# Interface mutations in a minibinder against a bacterial protein-L-isoaspartate O-methyltransferase

The binder covered a surface of bacterial protein-L-isoaspartate O-methyltransferase comprising an aromatic loop, a neighboring strand, and a stretch of short strands and turns leading into a helix. All structures and outcomes described here were predicted by computation rather than measured.

Target sequence: MRYSDEEIRKYFMQLDRSRFIDEQKELAVLDRPLPIGHGQTISQPSLVLTMTLKLELDSEDKVLEIGTGSGFQTALLSKFSHAVYTVERIRALHERARERLTDLGYRNIHFHYGDGHEGWEEHAPYDKIMVTAAAEEMPENLIKQLAPGGRMIIPVGSFFGQELKLIEKDDKGRISESTIEHVMFVKFKKDVE

Starting binder sequence: QDFDFSDPKDIKLFTKESKKMLKRLGAKKIKVEVYKNKKGNLVFVFTYIKKGKKATFIVTVLEEDGEPFLFPILEDENGNASFSFN

Folding the sequences together gives this model.
Amino acid sequence: MRYSDEEIRKYFMQLDRSRFIDEQKELAVLDRPLPIGHGQTISQPSLVLTMTLKLELDSEDKVLEIGTGSGFQTALLSKFSHAVYTVERIRALHERARERLTDLGYRNIHFHYGDGHEGWEEHAPYDKIMVTAAAEEMPENLIKQLAPGGRMIIPVGSFFGQELKLIEKDDKGRISESTIEHVMFVKFKKDVE
Amino acid sequence: QDFDFSDPKDIKLFTKESKKMLKRLGAKKIKVEVYKNKKGNLVFVFTYIKKGKKATFIVTVLEEDGEPFLFPILEDENGNASFSFN
């Protein structure tokens, strides 16, 4: 059953971002990104919400997230999906997010330490894909892992030209692409750390 | 594009490319201020008019593991945060 925007907004407004950072917790109420170390940020709350609403999440959805980060976005996906498969290239962030999300009681999240450009092929295809770091070019491996009828949201472009893209795959596997907004995300890096 | 923010030539290039991006997105009357904050980080502040409204694009250059990390903030005419250049 597809969740309404109102249901997602209601839960989101109760989600406490301070539970997803270890430093500067007093700033968690601000609608701004915050640095979390390792060249990464905990995303701006309003951006997290907008990207989540664009996926049109369904209770039966199998969701791939590229860039676990703090786990804040992951928690929102977990609430409104059957299962979340999340990939993080930075070991310290991967381990901390896994510990944090487990301690907070999320039970439908699968964690992978790996290169996000590879997606997570073992569990593909995915009904929804969210990428939280800007790719220089559209990653073909992620599109291949997107299920028919699926939606992917991904920032694409260089620092001075990033666009938040919505990718839709129809029932016959045909791809359509639309631009949602001009944005700025951290760079989508290869390999692991 | 990689920038060396210790090089004044690259600081000017970053400013130029940022203005070019803002103009492409409909910004007018772009003003730029570049300074170092209390922690010694380089800060770029772009103020402009888009669709008749003031907006601000702020980039703080942080350092992480010896690499520059660009930390952007977008603000509307009231100082409220935005996530897009709308």

In the starting model, the binder's first helix and sheet surrounded target Phe159, Phe160 and Met184. The sheet also covered the target segment from Arg32 to Thr41, while the binder's C-terminal tail ran past target Gln44 and Leu47 to Glu181 and His182. Each candidate carried mutations in the binder and was compared with its parent, the best design up to that point.

## Candidate 1: Glu17Lys and Asn86Asp

Glu17, in the first helix, lay against target Phe160, while the terminal Asn86 had no persistent partner. The candidate ranked higher and became the parent. Lys17 kept the Phe160 contact, and Asp86 hydrogen-bonded to both the backbone and side chain of target His182. Anchoring the tail may have outweighed repulsion from nearby target Glu181, although neither mutation was tested alone.

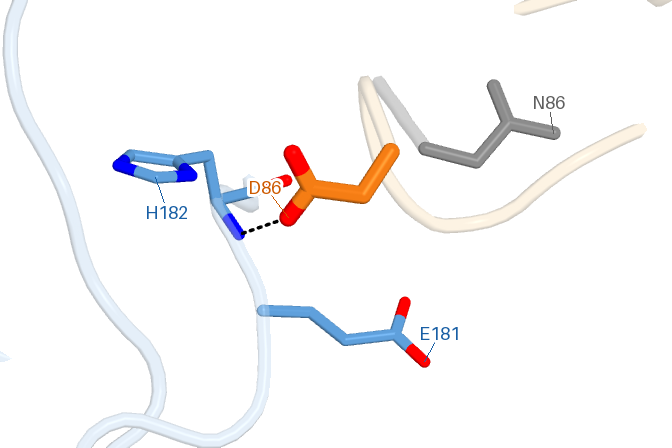
Asn86Asp near target Glu181 and His182, with the old side chain gray, the new one orange and target residues blue. The close-ups each come from a single predicted structure, whose polar contacts are dashed; the text counts only contacts that most of the models share.

## Candidate 2: Phe85His

Phe85, in the tail, touched target His182, Val183 and Met184 and formed a backbone hydrogen bond with His182. The mutation was strongly disfavored by the calculation. His85 made no lasting contact, and binder Phe83 lost target Ser46 and Thr50. The smaller, more polar ring probably suited this largely nonpolar site poorly.

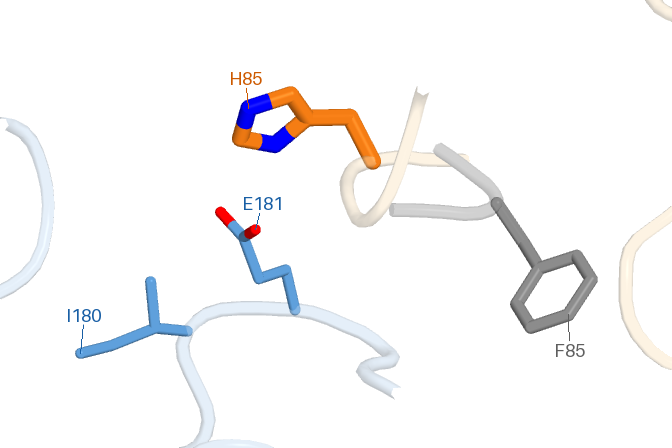
Phe85His with target Ile180 and Glu181, the parent binder superimposed on the new pose.

## Candidate 3: Leu62Phe and Ser84Val

Leu62, on the third strand, rested on target Pro35, and Ser84 in the tail hydrogen-bonded to target Glu181. Predicted affinity was much lower. Phe62 lost Pro35, and Val84, lacking a hydroxyl, touched Glu181 without bonding to it. Contacts with target Arg32 also diminished. Either mutation could have been responsible.

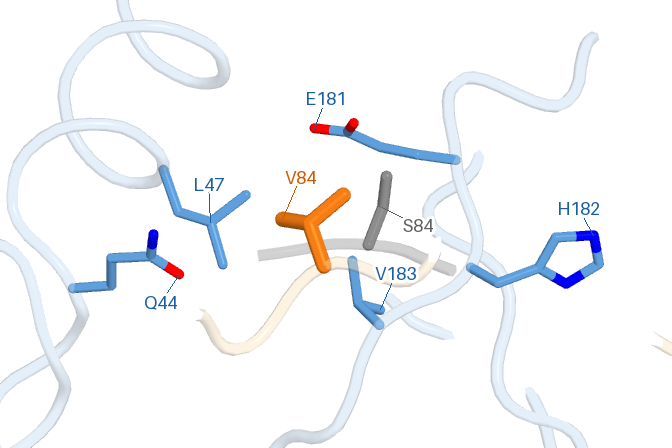
Ser84Val among target Gln44, Leu47, Glu181, His182 and Val183.

## Candidate 4: Leu62His and Asp65Arg

Leu62 covered target Pro35, whereas Asp65, in a loop, only grazed target His38. This pair ranked lower. His62 made little contact with Pro35, Arg65 remained peripheral, and binder Gly79 lost its backbone hydrogen bond to target Arg32. Poorer nonpolar contact with the proline was a plausible but unisolated cause.

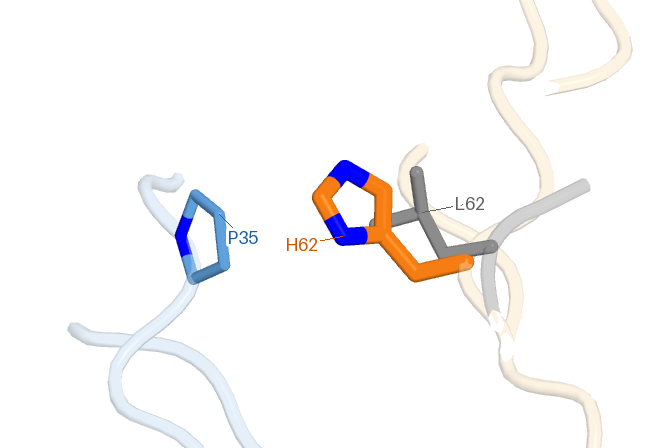
Leu62His beside target Pro35.

## Candidate 5: Phe14Tyr and Met21Trp

In the first helix, Phe14 contacted target Phe159 and Phe160, and Met21 contacted target Phe160 and Met184. The candidate was predicted to bind far more weakly. Tyr14 retained both partners, but Trp21 exchanged Met184 for target Gly161, and binder Arg24 lost its hydrogen bond to the Phe160 backbone. The added bulk may have disturbed the helix's fit around this loop.

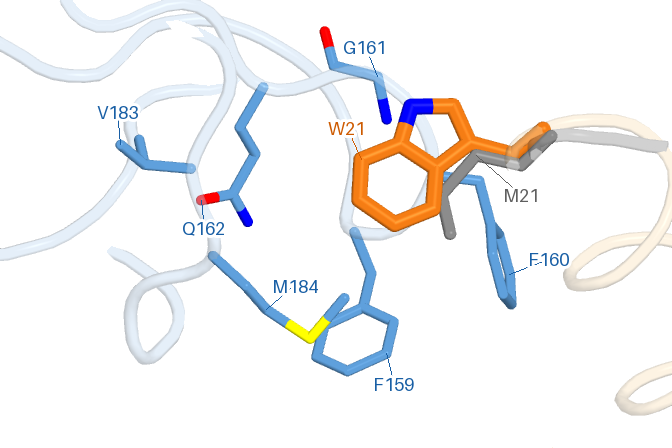
Met21Trp with target Phe159, Phe160, Gly161, Gln162, Val183 and Met184.

## Candidate 6: Leu25Tyr and Phe83Pro

Leu25, in the first helix, touched target His182, and Phe83 in the tail spanned target Ser46, Leu47, Thr50 and Glu181. The calculation favored the pair, which was carried forward. Tyr25 stayed against His182, Pro83 kept only Leu47, and binder Phe57 gained target Phe159. Proline may have stiffened the tail, or tyrosine may have better complemented the histidine ring.

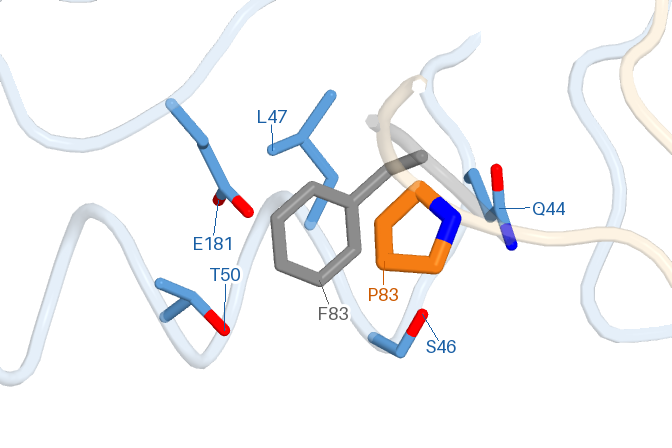
Phe83Pro near target Gln44, Ser46, Leu47, Thr50 and Glu181.

## Candidate 7: Ser18Thr

Ser18, in the first helix, made only glancing contact with target Phe160. The ranking was essentially unchanged, and the parent was retained. Thr18 brushed target Phe159 and Phe160, apparently too lightly for its extra methyl group to matter.

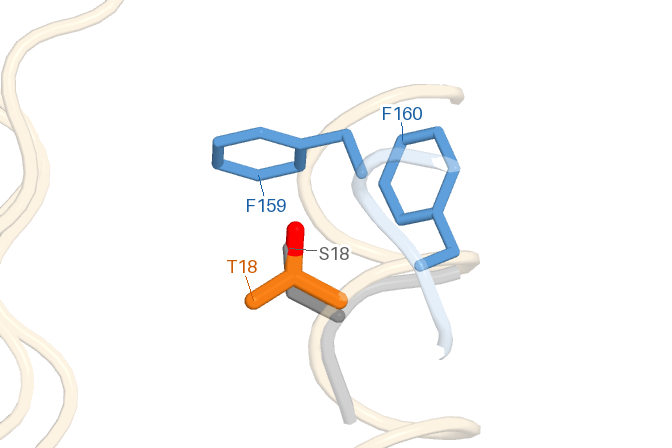
Ser18Thr beside target Phe159 and Phe160.

## Candidate 8: Lys17Ser and Phe57Trp

Lys17 lay against target Phe160, and Phe57, on the third strand, met target Phe159 and Met184. Predicted affinity stayed about the same, so neither mutation was kept. Both new residues preserved those contacts, and binder Leu74 reached Met184. The site seemed to accommodate a larger aromatic ring, though opposing effects could have canceled.

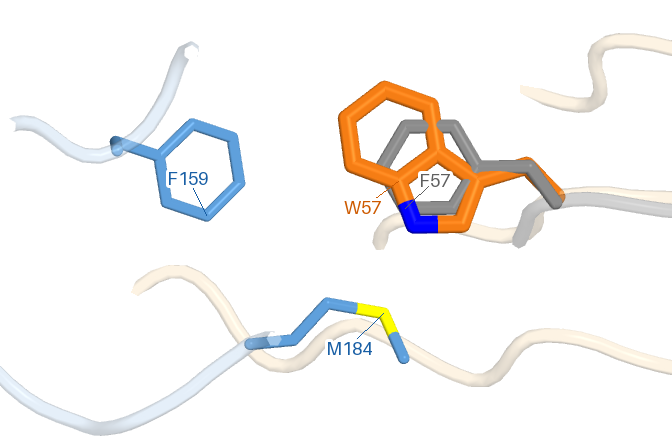
Phe57Trp with target Phe159 and Met184.

## Candidate 9: Glu64Phe

Glu64, on the third strand, lay along the target's Gly37, His38 and Gly39 turn and hydrogen-bonded to the His38 backbone. The mutant was predicted to bind more weakly. Phe64 still touched His38 and Gly39 but lost Gly37 and the hydrogen bond, suggesting that the turn's exposed backbone preferred a polar partner.

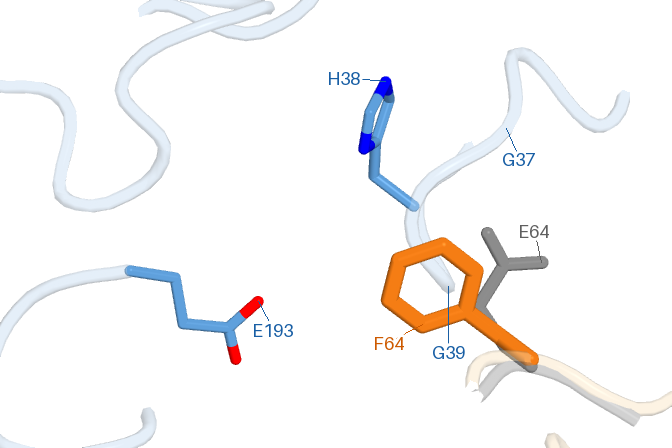
Glu64Phe near target Gly37, His38, Gly39 and Glu193.

## Candidate 10: Ser82Leu

Ser82, in the tail, had marginal contact with target Gln44. This candidate ranked higher and replaced the parent. Leu82 was equally peripheral, so its own contacts did not explain the gain. Binder Pro72 picked up target Phe159, and binder Asp86 no longer sat close to the negative charge of target Glu181, hinting at an indirect effect.

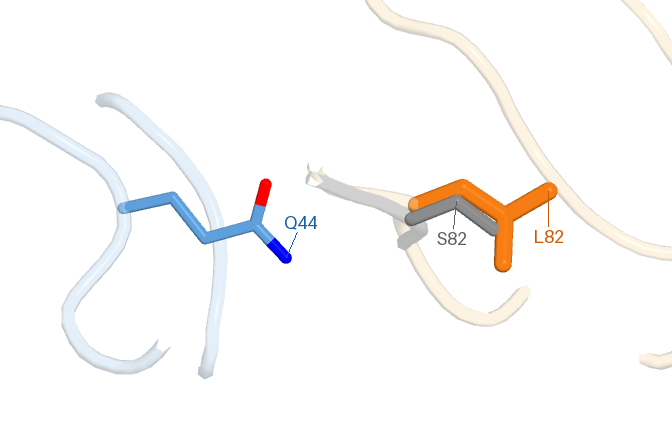
Ser82Leu beside target Gln44.

## Candidate 11: Ser84Gly

Ser84 sat against target Glu181 and hydrogen-bonded to it. Predicted affinity fell. Gly84 lost Glu181 and only skimmed target His182 and Val183. Together with the earlier valine variant, this pointed to a useful role for the hydroxyl, although glycine may also have loosened the tail.

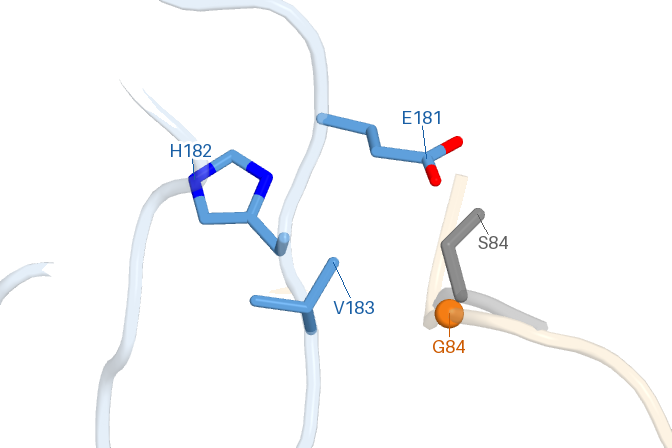
Ser84Gly with target Glu181, His182 and Val183.

## Candidate 12: Phe57Leu and Ala81Asp

Phe57 bridged target Phe159 and Met184, while Ala81 in the tail touched target Arg32 and formed a backbone hydrogen bond to target Gln44. The combination was disfavored by the calculation. Leu57 lost Phe159. Asp81 formed a salt bridge with Arg32, but binder Gly79 lost its bond to that arginine and binder Pro83 left target Leu47. The new ion pair apparently did not offset these losses.

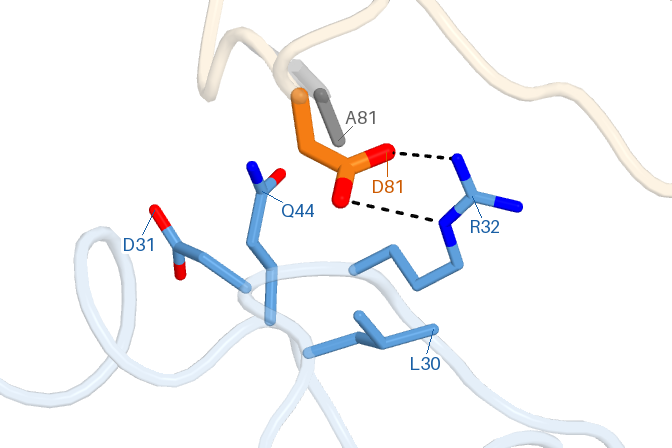
Ala81Asp near target Leu30, Asp31, Arg32 and Gln44.

## Candidate 13: Glu64Asn

Glu64 lined the target's Gly37 to Gly39 turn, hydrogen-bonding to the His38 backbone. The candidate ranked about level with the parent, which was kept. Asn64 bonded to the Gly39 backbone instead. Set beside the phenylalanine variant, this suggested that hydrogen bonding mattered more here than negative charge.

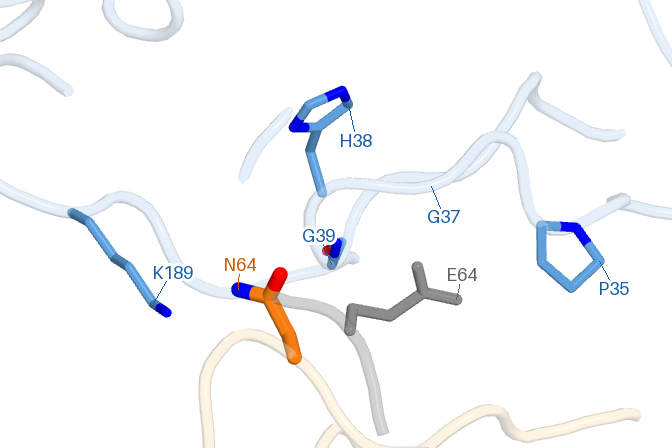
Glu64Asn with target Pro35, Gly37, His38, Gly39 and Lys189.

## Candidate 14: Lys17Leu and Asn80Tyr

Lys17 touched target Phe160, whereas Asn80, in a loop, had no regular partner on the target. The candidate ranked far lower. Leu17 still met Phe160 and Tyr80 remained unengaged, so the contacts offered no explanation.

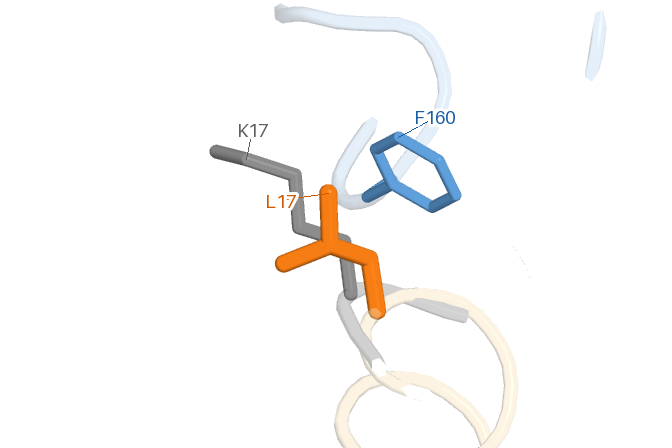
Lys17Leu beside target Phe160.

## Candidate 15: Leu62Arg and Phe85His

Leu62 rested on target Pro35, and Phe85 lay against target His182 and Met184, with a backbone bond to His182. Much weaker binding was predicted. Both new residues kept those contacts, but binder Ser84 lost its hydrogen bond to target Glu181 and binder Phe69 lost target Gln40. Histidine's polarity may again have been costly even with the residue in place, though Arg62 could have contributed.

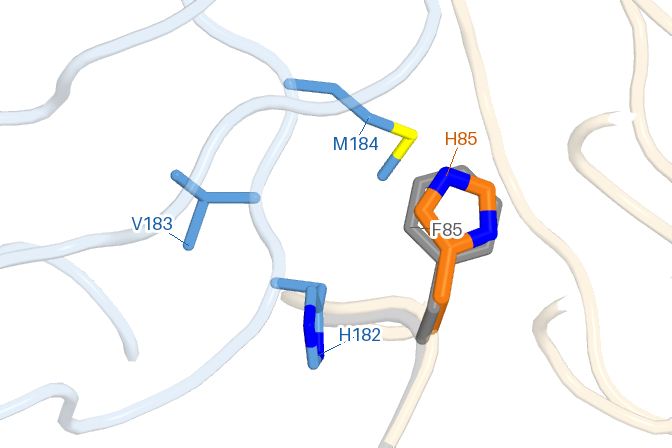
Phe85His with target His182, Val183 and Met184.

## Candidate 16: Phe3Gly and Tyr25Leu

Phe3, in the N-terminal loop, contacted target Phe160, and Tyr25 contacted target His182. The pair ranked lower. Gly3 no longer engaged the target, while the restored Leu25 still met His182. Removing an aromatic neighbor of Phe160 was a likely cost, but it could not be separated from the reversion.

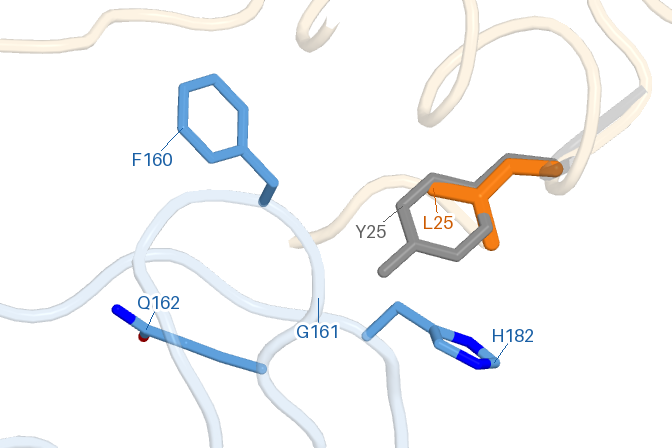
Tyr25Leu near target Phe160, Gly161, Gln162 and His182.

## Final design and interface preferences

Candidate 10 was the best design overall, carrying Glu17Lys, Leu25Tyr, Ser82Leu, Phe83Pro and Asn86Asp. It ranked far higher than the starting binder, and its interface was predicted with confidence.

Final binder sequence: QDFDFSDPKDIKLFTKKSKKMLKRYGAKKIKVEVYKNKKGNLVFVFTYIKKGKKATFIVTVLEEDGEPFLFPILEDENGNALPSFD

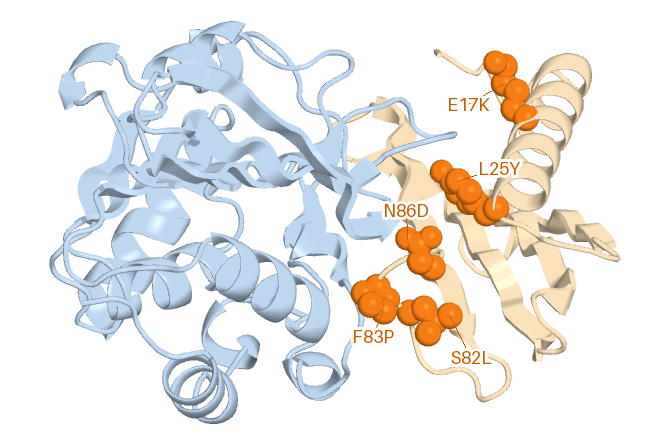
The final complex, with the target pale blue, the binder pale orange and side chains that differ from the start as orange spheres.

The predictions favored nonpolar coverage of target Phe159, Phe160 and Met184 by binder Phe3, Phe14, Met21 and an aromatic residue at 57. Around target Glu181 and His182, they favored a tail with a hydroxyl at 84 and phenylalanine at 85. Leu82 helped on its own, whereas Lys17, Tyr25, Pro83 and Asp86 were adopted only in paired mutations. Across the sheet, they supported leucine at 62 against target Pro35 and a hydrogen-bonding side chain at 64 for the adjacent turn. Binder Phe69 and Phe71 also covered this region but were never varied.

The clearest substitutions to avoid, according to the predictions, were histidine at 85, glycine at 84 and phenylalanine at 64. Paired mutations also cautioned against added bulk at 14 and 21, smaller side chains at 3 and 57, replacing Leu62, and combining Leu17 with Tyr80.